Scientist: The target is a YCII-related domain-containing protein from Enterococcus. The site spans helices, strands and loops, and our binder is a nanobody.

Target: MKEGSTLFVRIDYKNGAGEVTEQVAIASAQYLKQLSEERYLTAGVFGDMTTEEIDGAMVIFEAENLAEAKAISDADPVFQGGFYHYEIKQWHVMVTAIEQ

Starting nanobody: EVQLVESGGGVVQPGGSLRLSCAASGFTVTFFVDYWYRQAAGIERELIAAISIGGRTHYVDSVKGRFTISRDNSENTMYLQMNSLRAEDTGLYYCARRQYSFAEAYTGPGDTSWGQGTLVTVSS

Computed backbone of the complex, before any changes:
């Protein structure tokens, strides 16, 4: 990721009560892993891991435009059951670390 | 998947010191947190210290200033240095590791891996 890069930031939100299955969650993680082999993608969770609290998820990735970014996101298995939705915005990298 | 083996427990007088080790082996993911727990007779197992992969530590009040958790990532081993030991520190000490995958963003935390425990006895 370089300064001047244009990315999309996806934040996932739970839709009330109900749980995704472990199978669906693993499929989502595998989907994102496969995408990361083809394009810049990083995915993580919010929260304090020393207290084992997970407070949501965020995915940052390259796409050509918002329409593609939405198509990539809609294909994620985690959104198929109605248990989660996402919000997504284009994000312009203004500051980053020197190449790592 | 990950296996943990504690060592370093024993009998020590009040005011003494011990260093516990916890060697990890087997499959390890990129993101994990390591813990020390203890269990006195008739009491539920209690968390006493934690160390994140980035090195941030946490201690319960009863051990702050006396115990230090640390980790040697090159040896995949964590430690608990116990100083100024008291009779109430007597118990079975367990190391634990929780490994995280992105799937847990949706399912919540998975299982914790536990060692078998090492006994610490503080007596006159």
């Amino acid at each position: 990721m370089k300064e001047g890069s244009t990315l999309f930031v996806r934040i996932d939100y739970k839709n009330g009560a109900g749980e995704v299955t472990e199978q669906v969650a693993i499929a989502s993680a595998q989907y994102l892993k496969q995408l990361s082999e083809e394009r810049y993608l990083t995915a993580g969770v919010f929260g304090d891991m020393t207290t084992e609290e997970i407070d949501g998820a965020m995915v940052i990735f390259e796409a050509e435009n918002l329409a593609e970014a939405k198509a990539i996101s809609d294909a994620d298995p985690v959104f198929q059951g109605g248990f989660y939705h996402y919000e997504i915005k284009q994000w312009h990298v203004m500051v980053t670390a020197i190449e790592q | 998947e990950v296996q943990l083996v504690e060592s370093g427990g024993g009998v020590v007088q009040p005011g003494g010191s011990l260093r516990l080790s916890c060697a990890a082996s087997g499959f390890t993911v990129t993101f994990f947190v390591d813990y020390w727990y203890r269990q006195a007779a008739g009491i539920e197992r209690e968390l006493i210290a934690a160390i994140s992969i980035g090195g941030r530590t946490h201690y319960v009040d009863s051990v702050k200033g006396r115990f230090t958790i640390s980790r040697d990532n090159s040896e995949n081993t964590m430690y608990l240095q116990m100083n100024s030991l008291r009779a109430e520190d007597t118990g079975l000490y367990y190391c634990a590791r929780r490994q995280y995958s992105f799937a847990e963003a949706y399912t919540g935390p998975g299982d914790t891996s536990w060692g078998q425990g090492t006994l610490v006895t503080v007596s006159s």

Colleague: Every structure and binding outcome here is a computational prediction, not a measurement. Numbering runs sequentially along each chain, without an antibody scheme, and all swaps are in the nanobody.

Scientist: Take Y35H with A105L. In CDR1, Y35 hydrogen-bonds to target E52; in CDR3, A105 grazes target V45, I54, A57 and Y84. Would I regret ordering this mutant?

Colleague: Probably; predicted binding gets worse, with no reliable pose. Leucine may crowd the site, or histidine may miss the hydrogen bond.

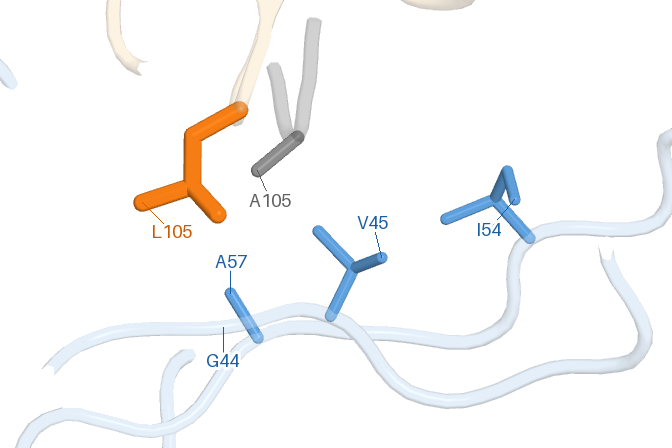
A105L near target G44, V45, I54 and A57, with the old side chain gray, the new orange and target residues blue. Dashes in these pictures mark polar contacts in a single prediction; the text counts only contacts that most of the models share.

Scientist: What's your verdict on S52K with T107A? S52 in CDR2 brushes target T50, and T107 in CDR3 rests against target E22.

Colleague: Neutral; predicted binding is about flat, so the start remains the current lead. K52 skims target E52, and A107 skims the E22 region. Neither original side chain seems essential.

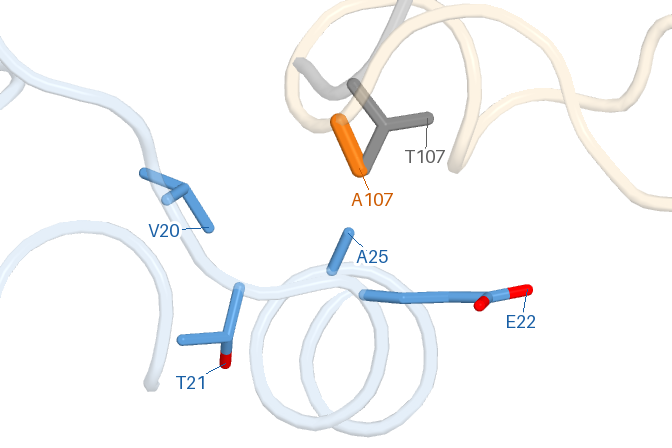
T107A beside target V20, T21, E22 and A25.

Scientist: Categorise A50Y with A105L. A50 in CDR2 lightly touches target T50, while A105 lies by target V45.

Colleague: Affinity-reducing, by prediction, and the pose is uncertain. Both A105L mutants suffer, suggesting limited room, though neither isolates that swap.

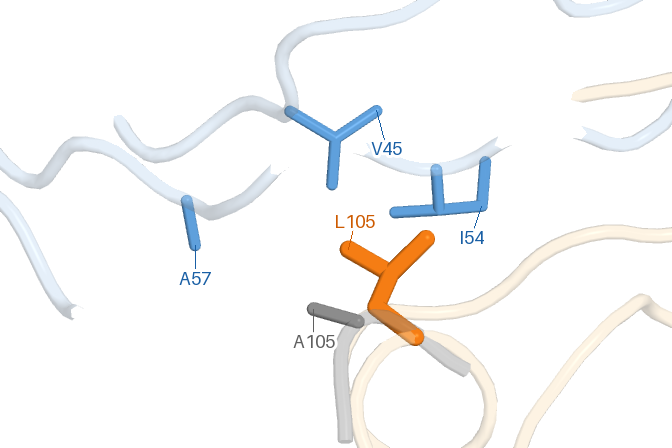
A105L beside target V45, I54 and A57.

Scientist: Would I regret R56L with A105E? R56 in CDR2 forms a salt bridge with target D48; A105 borders that same nonpolar patch.

Colleague: Probably; modelled binding weakens, with no dependable pose. Burying a charge could be costly, as could losing the bridge.

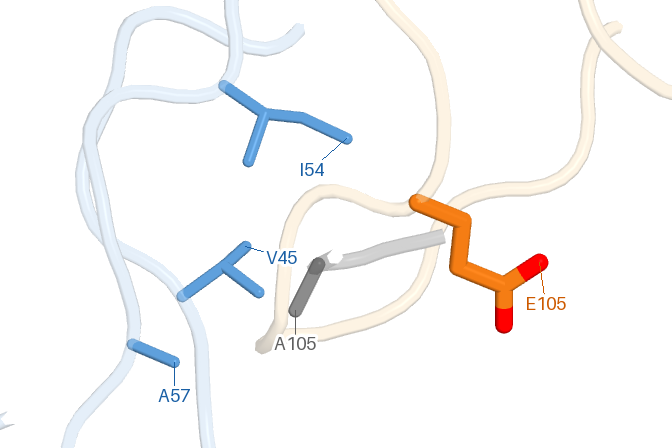
A105E overlaid on the earlier pose, with target V45, I54 and A57.

Scientist: Your verdict on S52T with R98A? S52 brushes target T50, and R98 in CDR3 lies against target E52, forming a salt bridge.

Colleague: Favourable; predicted binding rises greatly, making this the current lead. T52 still brushes target T50, A98 hardly reaches target E52, and binder R56 settles against T50. Perhaps arginine's bulk costs more than its bridge earns, but threonine may contribute.

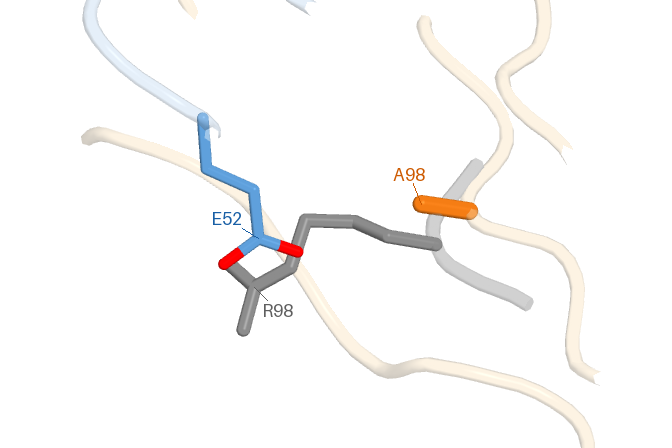
R98A beside target E52.

Scientist: Categorise F102G. This CDR3 phenylalanine nestles among target L32, A43, G44, V45 and A57.

Colleague: Strongly affinity-reducing in the prediction, and no convincing pose remains. The ring probably anchors the loop in a hydrophobic pocket that glycine cannot fill.

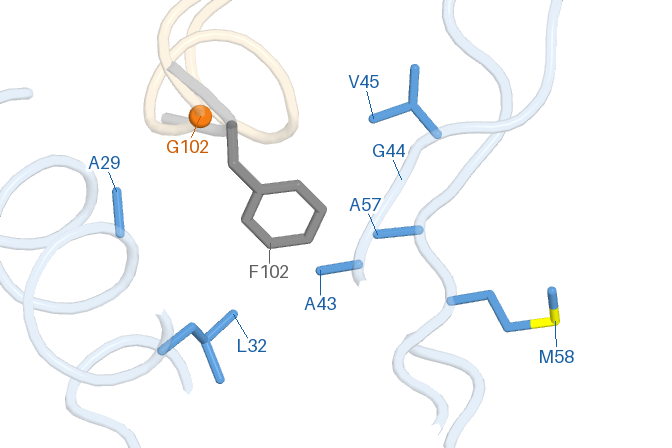
F102G among target L32, A43, G44, V45 and A57.

Scientist: Would I regret F32Y with R56S? F32 in CDR1 has no consistent target contact; R56 leans on target T50.

Colleague: Not really; expected binding is about unchanged, and the current lead stays. Y32 finds no steady partner and S56 just grazes T50, so that arginine looks dispensable.

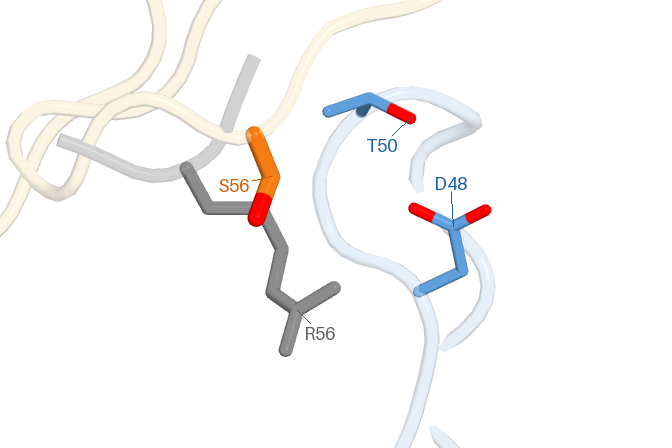
R56S near target D48 and T50.

Scientist: How would you judge S101W? S101 in CDR3 only skims target A29.

Colleague: Unfavourable; predicted binding falls sharply. There is no trustworthy pose to explain it, but tryptophan may be too bulky beside the binder's F102.

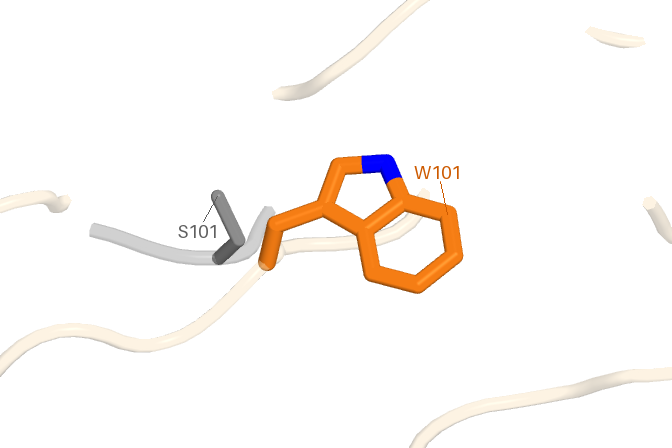
S101W overlaid on the earlier pose, with no target residue close enough to draw.

Scientist: Categorise F31Y with R56N. F31 in CDR1 sits against target M49, and R56 against target T50.

Colleague: Affinity-enhancing, as modelled, and this becomes the current lead. Y31 keeps an aromatic ring against M49, while N56 only brushes T50. These contacts don't explain the gain.

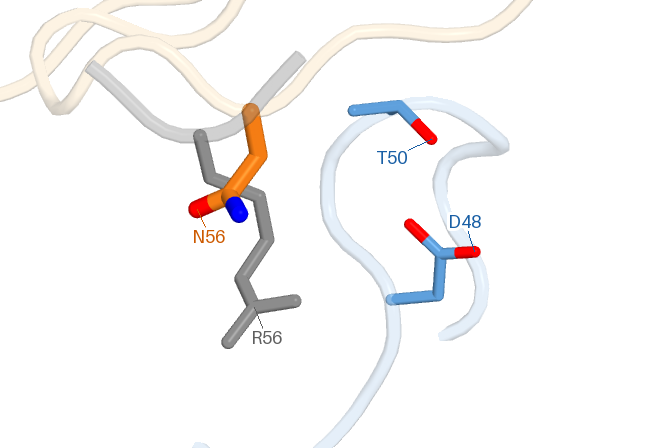
R56N near target D48 and T50.

Scientist: Would I regret Y106H with P109A, both in CDR3? Y106 hydrogen-bonds to target R10 and D12 and lies against A25, V78 and Y84. P109 meets target E52.

Colleague: Probably; predicted binding gets much worse. H106 keeps the D12 bond but loses R10, A109 has no steady contact, and binder Y35 releases target E52. Histidine may be too short, though both swaps could matter.

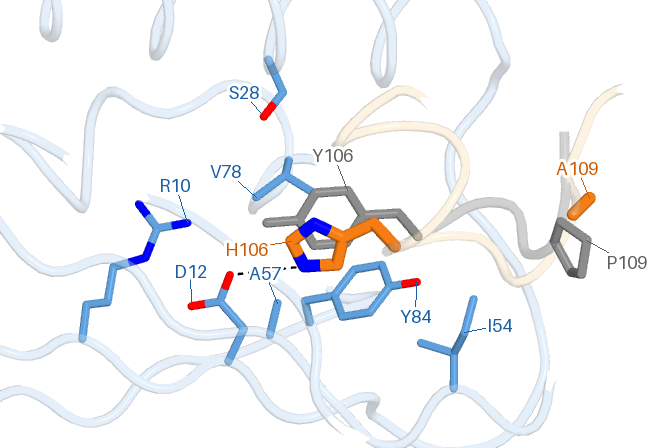
Y106H and P109A with target R10, D12, I54, V78 and Y84.

Scientist: Your verdict on T52H with Y100H? Both old residues, in CDR2 and CDR3 respectively, press against target M49.

Colleague: Unfavourable; computed binding goes down. Both histidines touch M49, and H52 hydrogen-bonds to target T50, but binder Y35 trades target E52 for the loop's backbone. The new bonds apparently don't repay that rearrangement.

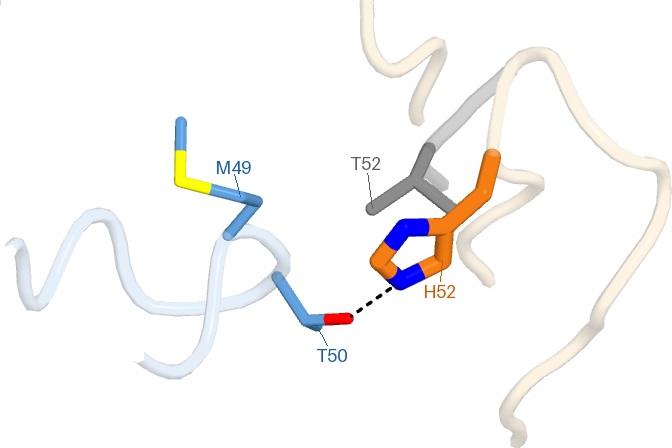
T52H beside target M49 and T50.

Scientist: Where would you class A98K with S101T? A98 hardly reaches target E52, and S101 skims target A29.

Colleague: As affinity-enhancing in the prediction; both swaps join the current lead. K98 lies against E52 and forms a salt bridge, while T101 still skims A29. Lysine may supply the charge with a slimmer tip than arginine, although its effect isn't isolated.

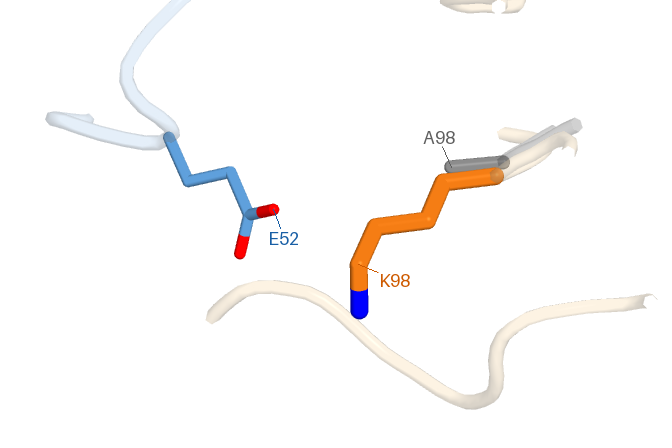
A98K beside target E52.

Scientist: Would I regret T112P? This CDR3 threonine makes no lasting target contact.

Colleague: No, it improves predicted binding and gives us the current lead. P112 makes no lasting contact either, so the cause is unclear. Proline might steady the loop in a useful shape.

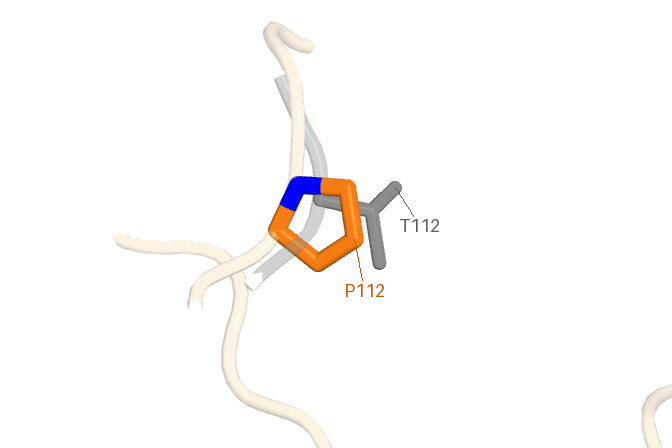
T112P, with no target residue close enough to draw.

Scientist: What verdict for K98P with Y106F? K98 pairs with target E52, and Y106 bonds to target R10 and D12.

Colleague: Unfavourable; modelled binding drops steeply, leaving no credible pose. Proline removes the charge and may distort the backbone, while phenylalanine lacks tyrosine's hydroxyl.

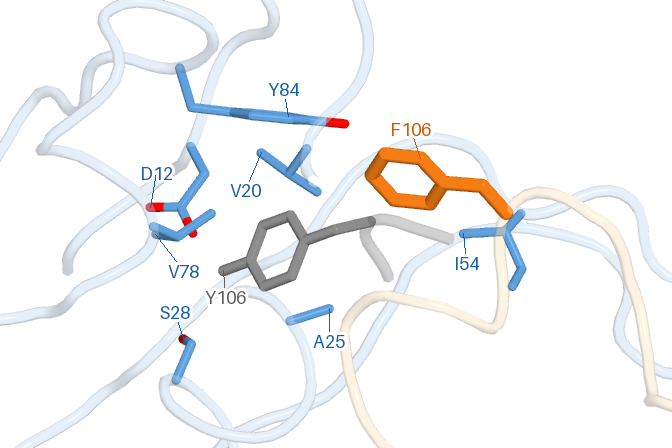
Y106F overlaid on the earlier pose, near target D12, A25, V78 and Y84.

Scientist: Categorise Y106F alone, starting from those same hydrogen bonds and the ring's contacts with target A25, V78 and Y84.

Colleague: Strongly affinity-reducing, by prediction. Both bonds vanish, and F106 rests against target A57 and Y84. The hydroxyl probably satisfies the polar partners and positions the ring.

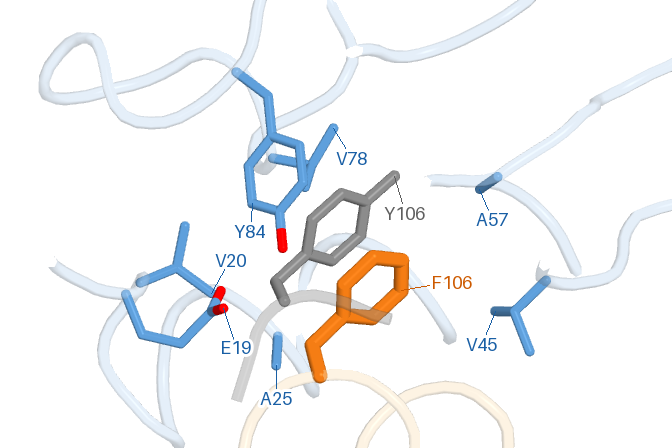
Y106F near target A25, V45, A57, V78 and Y84.

Scientist: Would I regret Y31F with K98R? Y31 contacts target M49, and K98 bridges to target E52.

Colleague: Probably; expected binding gets worse. Both contacts survive, but binder F102 loses target V45. A subtle shift in seating may be responsible, from either swap.

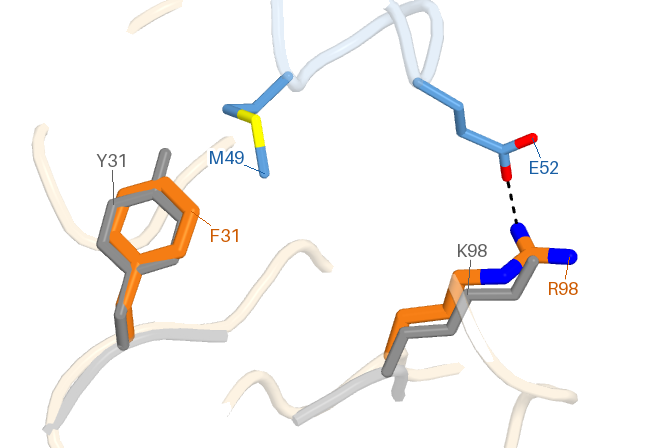
K98R and Y31F with target M49 and E52.

Scientist: Your verdict on K98R with E104S? K98 lies against target E52 in its salt bridge; E104 in CDR3 grazes target I54.

Colleague: Unfavourable; predicted binding falls a long way. R98 keeps the bridge without the snug fit, and S104 still grazes I54. Binder F102 loses target V45, and P109 loses target E52 and I54. Arginine may displace CDR3, but E104S could share the blame.

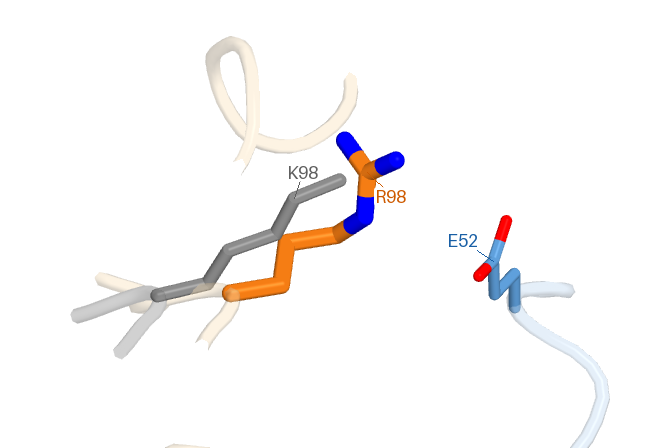
K98R beside target E52.

Scientist: Which design comes out best overall?

Colleague: The current lead, carrying F31Y, S52T, R56N, R98K, S101T and T112P relative to the start. It is predicted to bind far better, with a confidently modelled interface.

Its sequence: EVQLVESGGGVVQPGGSLRLSCAASGFTVTYFVDYWYRQAAGIERELIAAITIGGNTHYVDSVKGRFTISRDNSENTMYLQMNSLRAEDTGLYYCARKQYTFAEAYTGPGDPSWGQGTLVTVSS

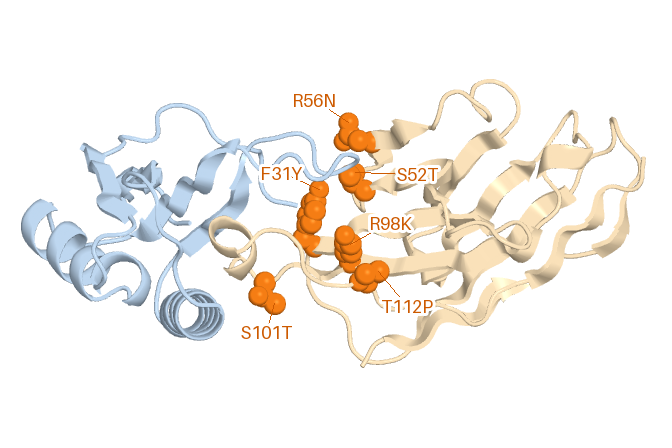
The final complex, with the target pale blue, the binder pale orange and side chains that differ from the start as orange spheres.

Scientist: So what does this target want from a binder?

Colleague: The predictions favour two CDR3 anchors: phenylalanine at 102, filling the hydrophobic pocket around target L32, V45, A57 and V59, and tyrosine at 106, hydrogen-bonding to target R10 and D12. Between them, binder A103 fits against target A25 and I26.

On the target's loop, they favour surrounding M49 with binder Y31, V33 and Y100, and meeting E52 with binder Y35, K98 and P109. Proline at 112 helps without steady contact.

They argue against glycine at 102, losing the hydroxyl at 106, and tryptophan at 101. With less certainty, since these swaps always have partners, they also favour keeping 105 small and uncharged and avoiding arginine at 98.